# An antibody against an acidic face of an MqsR family toxin

The surface this antibody covered was rich in aspartates and glutamates, spread over helices, loops and strands, with a small greasy patch among them. It belonged to a type II toxin-antitoxin system MqsR family toxin from Piscirickettsia.

Target sequence: MIKKGTSFTKPTYCLDSIKAEFDRVESLRMTGIASRSIAELDFTLQDVVDCIQELEDNNFYKTMAPYTKGFTANHDVYKINYLEVDLYIKFQKVKDFFIVSFKEE

Starting antibody Fv: VH: QVQLQQSGPELVKPGASVKISCKASGYTFTKYLVSWVKQRPGEGPEWIGRILPSIGRTSSTGKFKDKATLTADKSSNTAYIHLSSLTSEDSAVYFCARIRPRNILDYWGQGTTLTVSS VL: DIQMTQSPASLSASVGEAVTITCRLSENIYGWLAWYQQKQGKSPQLLVYRGNKLAEGVPSRFSGSGSGTQFSLKINSLQPEDFGTYYCQHVYQDIYTFGGGTKLEIK

Co-folded model of the target and the binder:
């Protein structure tokens, strides 16, 4: 069965690479769940870009293995207080980087 | 006490430029975006754009892209809007406002009346 | 494009009455509306955010409601200081949009 809840203390992905990818609204790629959460926060897409550009290594929280056996990518989780909102942000890279979660914790 | 104090009224001729200031106090200037809003007499507010003072990043509607330039000076806690190539259509009250998280405008400046007259 | 219609455009009411102002969106944006009050010659002031939360210092006679495509601001037991113009506001695709306004006047 899928290895549930496994986490790691080192990021899988280079944060500078994530920031280079998500440096403008047009380059954002995110899941439908992430998009809905952003809208429910009343965040603009520019807020998402600006928030990601504020991330630093000390915002890294954990890396999570995917639930599905035969999956393609780990998830790196970051936490940041941005504009007085405590955010939980999750990235993965399969072919391209994706924002998997962007939500208030 | 959060305050946004704007510069005084401006009377200018068509074709001129003007710079309106918005000095913030009572909060950490770099932690909140500042928005600019135009309001013509008898009309509702119209959003111009915003600036994130910590890094100077701006965004605005396409309508104001070539009309308005937004800047911020972190050392003086002051945001600015520069309006160029003024016409009578630019006559309005201009407000700055602090953007609270979730993109609401929680504190507003008192407004700066701009009159463009020949 | 998302169309937002604020209604009514004007409203006459007496002190002590209750009134409701509505903003309707042409489709669900999954976000919330804010409500502002503007008195003649003054800047707008935030009343309600995230659909139903009162800004600091706003009296409890104000309440917001709604979700999805329809949002309302209700004022119970109008006071003399409540007359003015009210605006809803949302953000969608990085654009801030205000409603057309509702002018609330003394009957």
């Amino acid at each position: 069965m899928i290895k549930k809840g496994t986490s790691f203390t080192k990021p899988t992905y280079c944060l500078d690479s994530i920031k280079a990818e998500f440096d403008r609204v047009e380059s954002l790629r995110m899941t439908g769940i992430a998009s809905r959460s952003i809208a429910e926060l009343d965040f603009t897409l520019q807020d998402v870009v600006d928030c990601i550009q504020e991330l630093e290594d000390n915002n890294f929280y954990k890396t999570m293995a995917p639930y599905t056996k035969g999956f393609t990518a780990n998830h790196d989780v970051y936490k940041i207080n941005y504009l007085e909102v405590d955010l939980y942000i999750k990235f993965q890279k399969v072919k391209d980087f994706f924002i998997v979660s962007f939500k208030e914790e | 006490q959060v305050q946004l104090q704007q510069s005084g009224p401006e009377l200018v001729k068509p074709g001129a430029s003007v710079k309106i200031s918005c000095k913030a106090s009572g909060y950490t200037f770099t932690k909140y975006l500042v928005s600019w809003v135009k309001q013509r007499p008898g009309e509702g507010p119209e959003w111009i754009g915003r600036i994130l003072p910590s890094i100077g990043r701006t965004s605005s509607t396409g309508k104001f892209k070539d009309k308005a330039t937004l800047t911020a000076d972190k050392s003086s806690n002051t945001a600015y809007i520069h309006l160029s190539s003024l016409t009578s259509e630019d006559s309005a009250v201009y407000f700055c406002a602090r953007i609270r998280p979730r993109n609401i405008l929680d504190y507003w400046g008192q407004g700066t009346t701009l009159t463009v007259s020949s | 494009d998302i169309q937002m219609t604020q209604s009514p455009a004007s409203l006459s009411a007496s002190v002590g009455e209750a009134v409701t102002i509505t903003c309707r969106l042409s489709e669900n944006i999954y976000g919330w509306l804010a409500w502002y009050q503007q008195k003649q010659g003054k800047s707008p002031q935030l009343l309600v955010y995230r659909g139903n939360k009162l800004a600091e210092g706003v009296p409890s006679r104000f309440s917001g409601s709604g979700s999805g495509t329809q949002f309302s601001l209700k004022i119970n037991s109008l006071q003399p200081e409540d007359f003015g113009t009210y605006y809803c506001q949302h953000v969608y695709q990085d654009i801030y949009t205000f409603g057309g306004g509702t002018k609330l006047e003394i009957k």

We number residues sequentially along each chain, not by an antibody scheme. Antibody residues are marked heavy or light; all others are the target's. Every structure and every effect on binding here was a computer's prediction, never a measurement.

At the start, the heavy chain met D47, D50, the L83 to V85 stretch and E104, while the light chain lay along E40 to Q46. Each mutant was compared with the parent, the best design up to then.

## 1. Heavy K31->Y and light W32->K

For this binder, heavy K31->Y with light W32->K was predicted to hinder binding. Heavy K31 had only grazed L83, but light W32 had rested against D42 and hydrogen-bonded to it through the backbone. The mutant had no reliable pose. Losing the broad ring may have mattered, though either swap could be responsible.

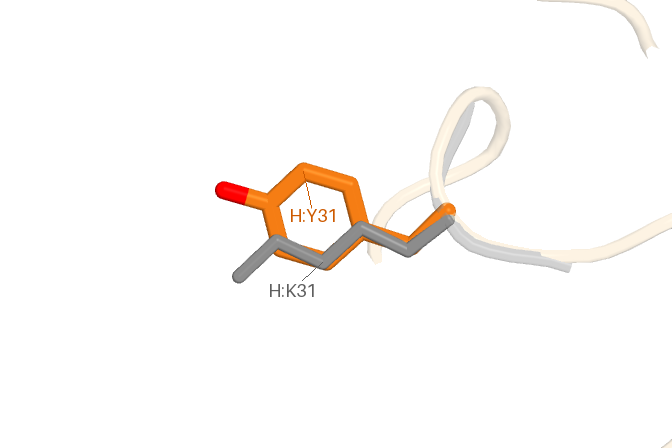
Heavy K31->Y laid onto the parent's pose, old side chain gray and new orange, with no target residue (blue in these close-ups) near enough to draw. These views use one predicted model apiece and draw its polar contacts as dashes; the description keeps to bonds found in a majority of the models.

## 2. Heavy R102->Y

Heavy R102->Y, compared with the parent, was predicted to enhance affinity. The CDR-H3 arginine had touched L41 and D42 and formed a salt bridge with E104. Tyrosine lay against L41, V85 and E104 and hydrogen-bonded to E104, while light R50 shifted its salt bridge from D42 to E104. A ring with a polar tip plausibly suited this partly greasy spot, and we kept it.

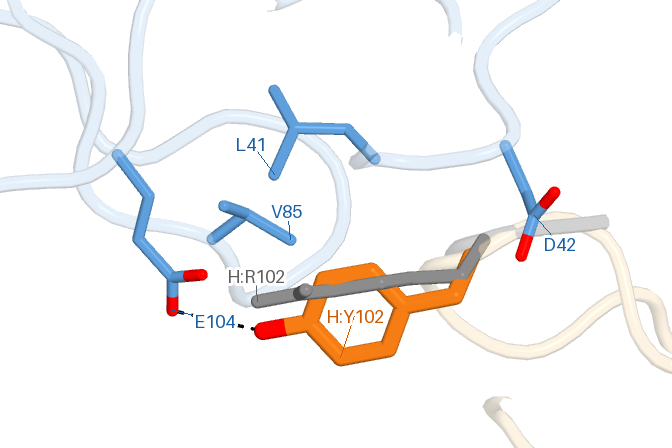
Heavy R102->Y beside L41, D42, V85 and E104.

## 3. Light W32->I

The light W32->I mutant, modelled with the target, was seemingly a much weaker binder. This CDR-L1 tryptophan had covered E40 and D42 and hydrogen-bonded to the E40 backbone. Isoleucine has neither the flat face nor the ring NH, which may explain why no dependable pose emerged.

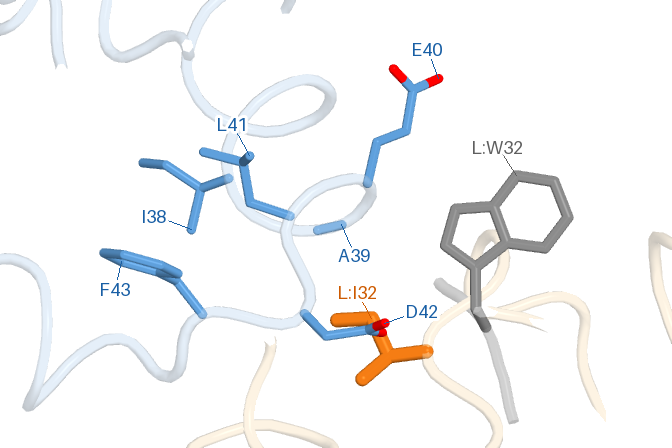
Light W32->I laid onto the parent's pose, beside target residues I38 to F43.

## 4. Light G31->Y and light D94->N

Together, light G31->Y and light D94->N hindered predicted binding badly. The glycine had brushed A39 and D42, and the CDR-L3 aspartate had hydrogen-bonded to the backbone of L45 and Q46. With no trustworthy pose, we could only suspect crowding by the tyrosine, or that a neutral amide accepted those bonds less well.

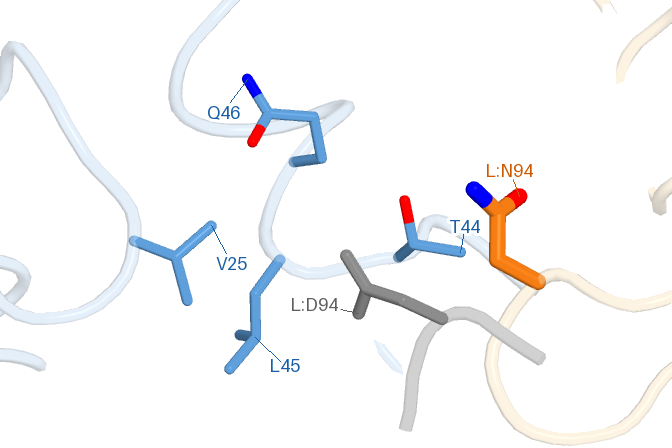
Light D94->N beside V25, T44, L45 and Q46.

## 5. Heavy Y32->L and light G31->S

Heavy Y32->L plus light G31->S was expected to reduce affinity sharply. The CDR-H1 tyrosine had leaned on E84, and the mutant could not be placed with confidence. One swap removed a ring and the other a flexible glycine; their effects could not be separated.

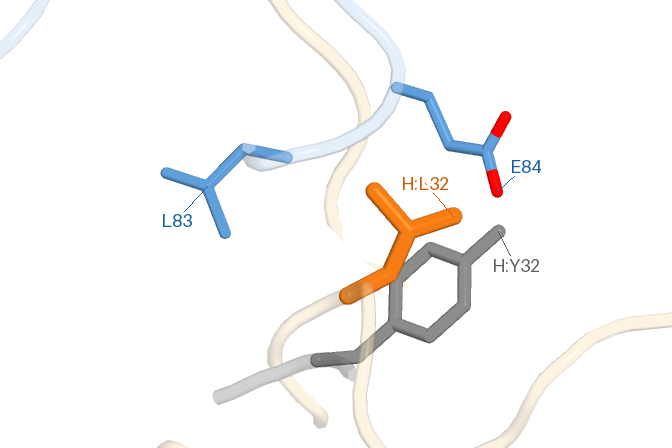
Heavy Y32->L beside L83 and E84.

## 6. Heavy R50->S

Modelled in the complex, heavy R50->S seemed a far weaker binder. This CDR-H2 arginine had made a salt bridge with D47 and a hydrogen bond to T44, and without it the pose was uncertain. Serine, short and neutral, presumably could not replace a long positive side chain facing an acidic helix.

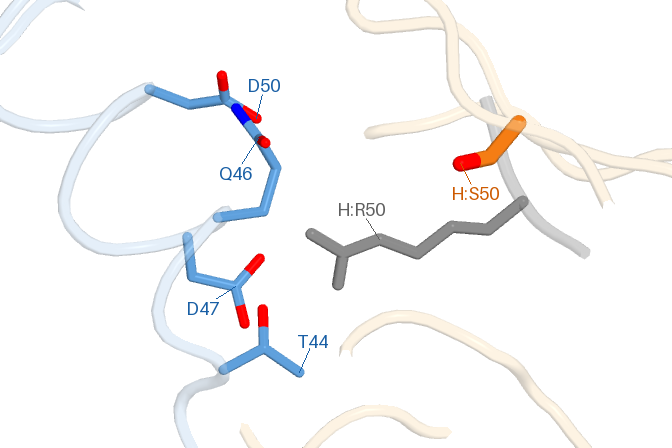
Heavy R50->S beside T44, Q46, D47 and D50.

## 7. Heavy Y32->F and heavy L52->V

For this antibody, heavy Y32->F with heavy L52->V was computed to hinder binding. Phenylalanine still rested on E84. Leucine had skimmed D50 and Y82, whereas the shorter valine skimmed only D50. These small contact changes did not clearly explain the loss.

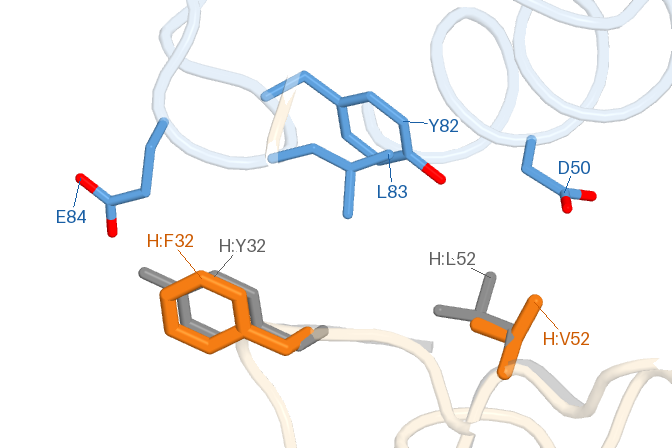
Heavy Y32->F and heavy L52->V beside D50, Y82, L83 and E84.

## 8. Heavy Y32->I and light Y30->F

Heavy Y32->I and light Y30->F, relative to the parent, were predicted to cut affinity steeply. No reliable pose remained. Light Y30 had bonded to E40 backbone to backbone, which phenylalanine could also do, so suspicion fell, without proof, on losing the heavy Y32 ring over E84.

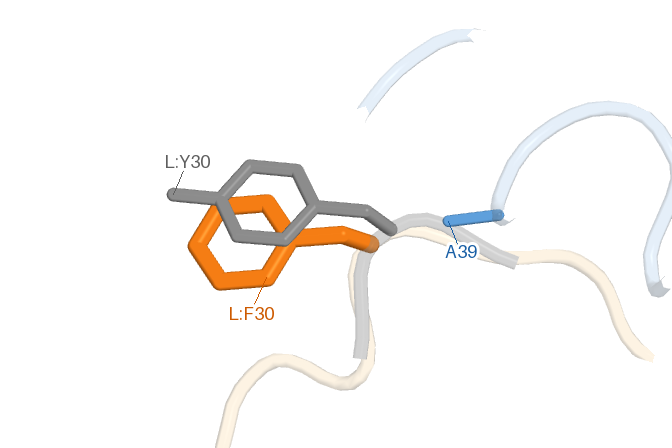
Light Y30->F beside A39.

## 9. Heavy R57->S and heavy P101->K

The mutant with heavy R57->S and heavy P101->K was, as modelled, a much stronger binder. Serine replaced arginine's salt bridge to D50 with a hydrogen bond. Heavy R50 now paired with D50, and heavy L52 and heavy S54 reached E54, although heavy Y102 lost its contact with L41 and its bond to E104. Proline had pressed on E84 and V85; lysine only brushed that stretch.

Perhaps the smaller serine let CDR-H2 settle onto the helix, or lysine's charge suited the acidic surroundings. Neither could be credited alone, and both were carried forward.

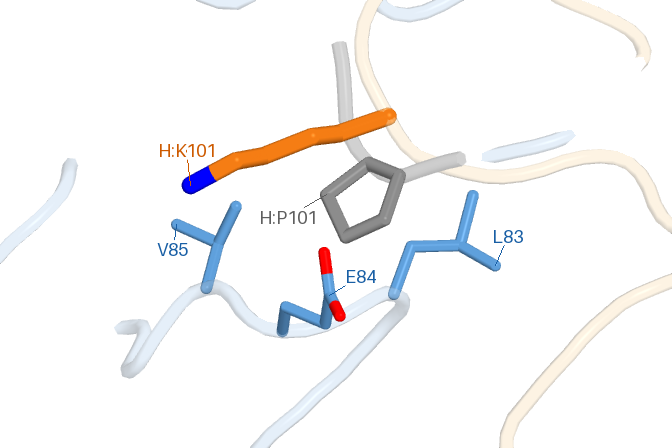
Heavy P101->K beside L83, E84 and V85.

## 10. Heavy K101->Y

In the model, heavy K101->Y hindered binding greatly. Lysine had lightly touched L83, E84 and V85, and tyrosine grazed only L83 and V85. So small a difference hardly explained the drop, but losing a positive charge near E84 might have contributed.

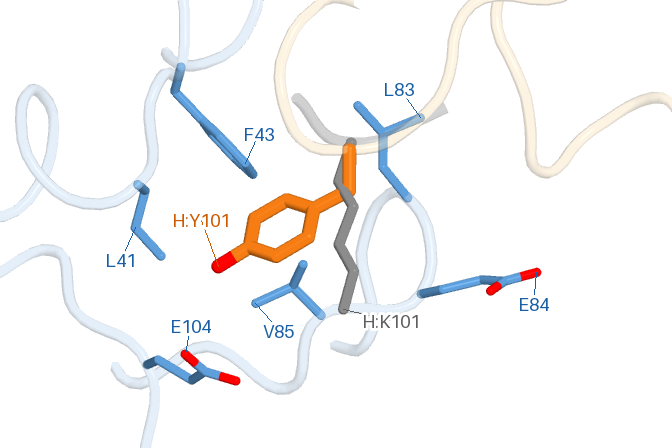
Heavy K101->Y beside L41, F43, L83, E84, V85 and E104.

## 11. Heavy R100->G and heavy Y102->R

Heavy R100->G with heavy Y102->R was predicted to reduce affinity greatly. Glycine gave up heavy R100's salt bridge to E84, and heavy Y32 lost its hydrogen bond there too. The new arginine paired with D42 and bonded to the E40 backbone, apparently without compensating. Arginine had already fared worse than tyrosine at this position, so both swaps were suspects.

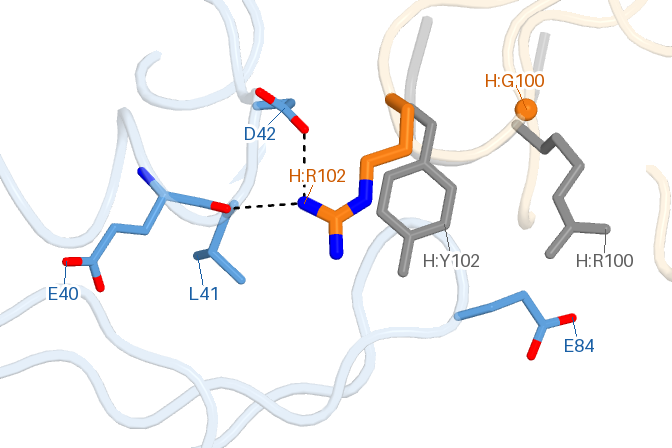
Heavy R100->G and heavy Y102->R beside E40, L41, D42 and E84.

## 12. Heavy R50->S and heavy N103->S

Modelled against the target, the heavy R50->S and heavy N103->S mutant seemed a weaker binder. In CDR-H3, serine preserved asparagine's hydrogen bond to the D42 backbone. In CDR-H2, the D50 salt bridge vanished, and heavy L52 and heavy I55 came off E54. The missing arginine was the likelier cause, since its removal alone had hurt earlier.

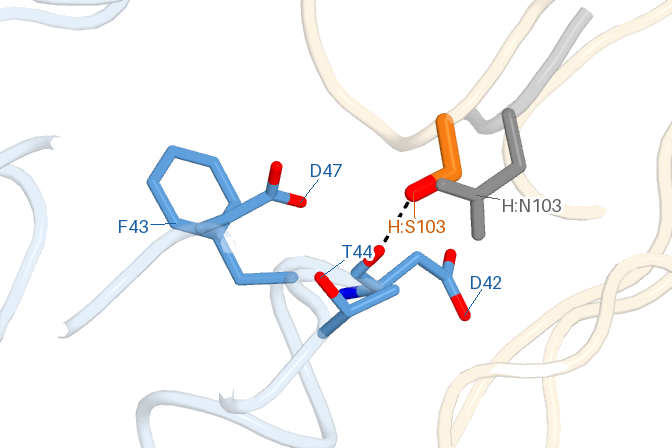
Heavy N103->S beside D42, F43, T44 and D47.

## 13. Heavy Y32->S and heavy Y102->F

For this parent, heavy Y32->S with heavy Y102->F was expected to hinder binding. Heavy Y32 had both covered E84 and hydrogen-bonded to it, while serine merely grazed L83. Phenylalanine kept heavy Y102's contact with D42. That pointed toward E84, though light D94 also lost contacts with T44 and Q46.

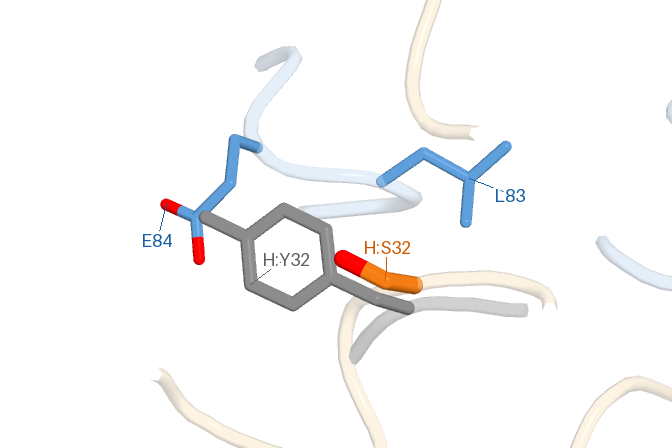
Heavy Y32->S beside L83 and E84.

## 14. Heavy K101->V

Heavy K101->V, set against the parent, was predicted to lower affinity. Valine packed against V85 more closely than lysine had, yet no longer brushed L83 or E84. As with tyrosine, a neutral residue fell short, suggesting that charge counted for more here than snug packing.

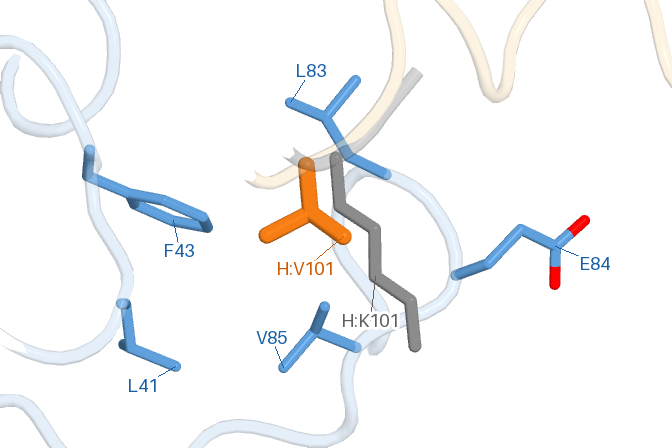
Heavy K101->V beside L41, F43, L83, E84 and V85.

## 15. Heavy Y102->S and light R50->P

The modelled heavy Y102->S and light R50->P mutant appeared a far weaker binder. Both positions faced D42. Serine traded the ring's packing for a hydrogen bond, and proline abandoned the CDR-L2 salt bridge, making no lasting contact. Stripping both cover and countercharge from one aspartate probably cost too much.

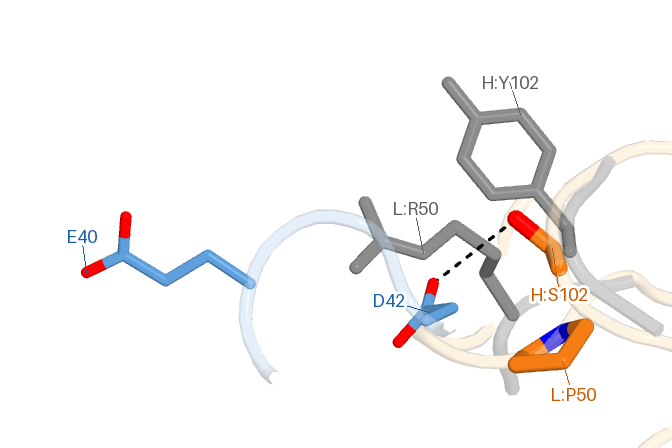
Heavy Y102->S and light R50->P beside E40 and D42.

## 16. Heavy R100->Q and light D94->W

Combined, heavy R100->Q and light D94->W severely hindered computed binding, leaving no credible pose. Glutamine could not reproduce the salt bridge to E84, and bulky tryptophan replaced an aspartate that had hydrogen-bonded to T44 and the Q46 backbone. Either might have been enough.

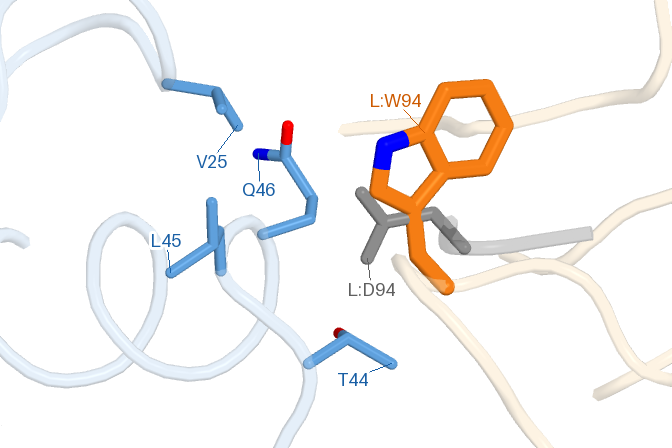
Light D94->W beside V25, T44, L45 and Q46.

## 17. Heavy L33->H and heavy L52->Y

Heavy L33->H with heavy L52->Y was predicted to improve on the parent's affinity. Histidine retained leucine's contact with L83 and added a hydrogen bond to Y82. Tyrosine still lay on D50 and E54, but also reached Y82 and hydrogen-bonded to E54. Both rings seemed to add polar bonds without sacrificing packing, and we kept the pair.

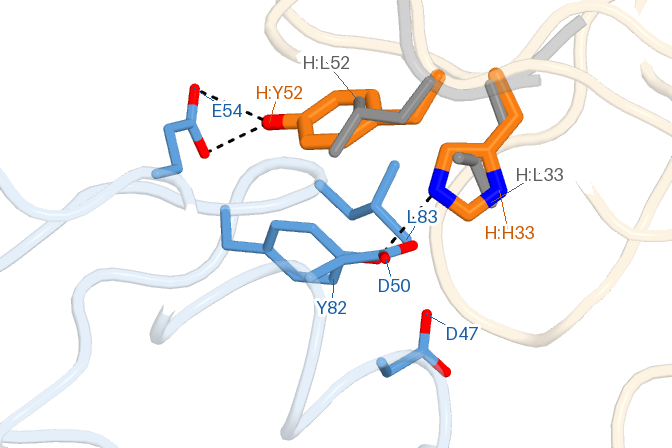
Heavy L33->H and heavy L52->Y beside D47, D50, E54, Y82 and L83.

## 18. Light W32->I and light Y96->F

The light W32->I and light Y96->F mutant, modelled in the complex, was seemingly a weaker binder. Tryptophan now barely reached D42, whereas isoleucine packed against it, and neither residue at light 96 held a steady target contact. The contacts did not explain this loss.

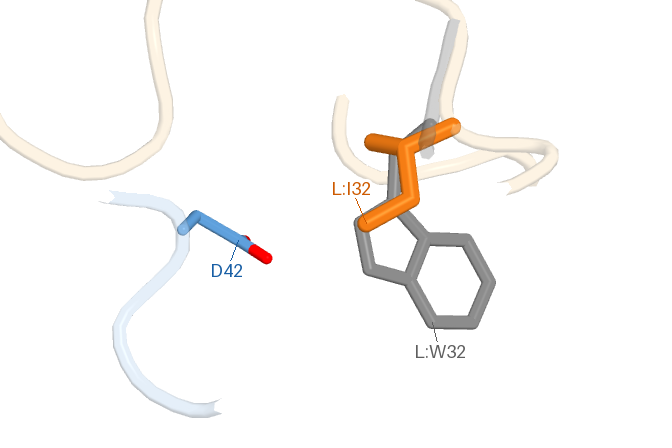
Light W32->I beside D42.

## What the target wanted

The best design was mutant 17, carrying heavy L33->H, L52->Y, R57->S, P101->K and R102->Y with an unchanged light chain. It had a confidently modelled interface and was predicted to bind far better than the start.

Final sequence: VH: QVQLQQSGPELVKPGASVKISCKASGYTFTKYHVSWVKQRPGEGPEWIGRIYPSIGSTSSTGKFKDKATLTADKSSNTAYIHLSSLTSEDSAVYFCARIRKYNILDYWGQGTTLTVSS VL: DIQMTQSPASLSASVGEAVTITCRLSENIYGWLAWYQQKQGKSPQLLVYRGNKLAEGVPSRFSGSGSGTQFSLKINSLQPEDFGTYYCQHVYQDIYTFGGGTKLEIK

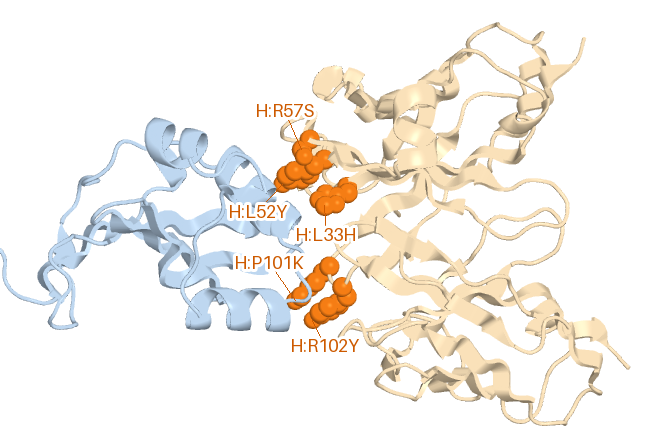
The whole final complex, target pale blue and binder pale orange, with side chains that differ from the start as orange spheres.

The predictions favored positive charges facing particular acids: heavy R50 at D50, heavy R100 at E84, light R50 at D42, and heavy K101 near E84. Of these, only heavy R50 and heavy K101 were tested alone. Arginine was not wanted everywhere, since the best design had tyrosine at heavy 102, against D42, and a small serine at heavy 57, bonded to D50.

They also favored rings that could both pack and hydrogen-bond: heavy Y32 at E84, heavy H33 at Y82 and L83, and heavy Y52 at E54. Short polar side chains completed the interface, with heavy S54 at E54, heavy N103 at the D42 backbone and light D94 at T44, despite its like charge near D47.

The swaps to avoid, by these predictions, were those removing the positive anchors or replacing light W32. Every mutant altering heavy Y32, light G31 or light D94 also fared worse, though always alongside a second swap.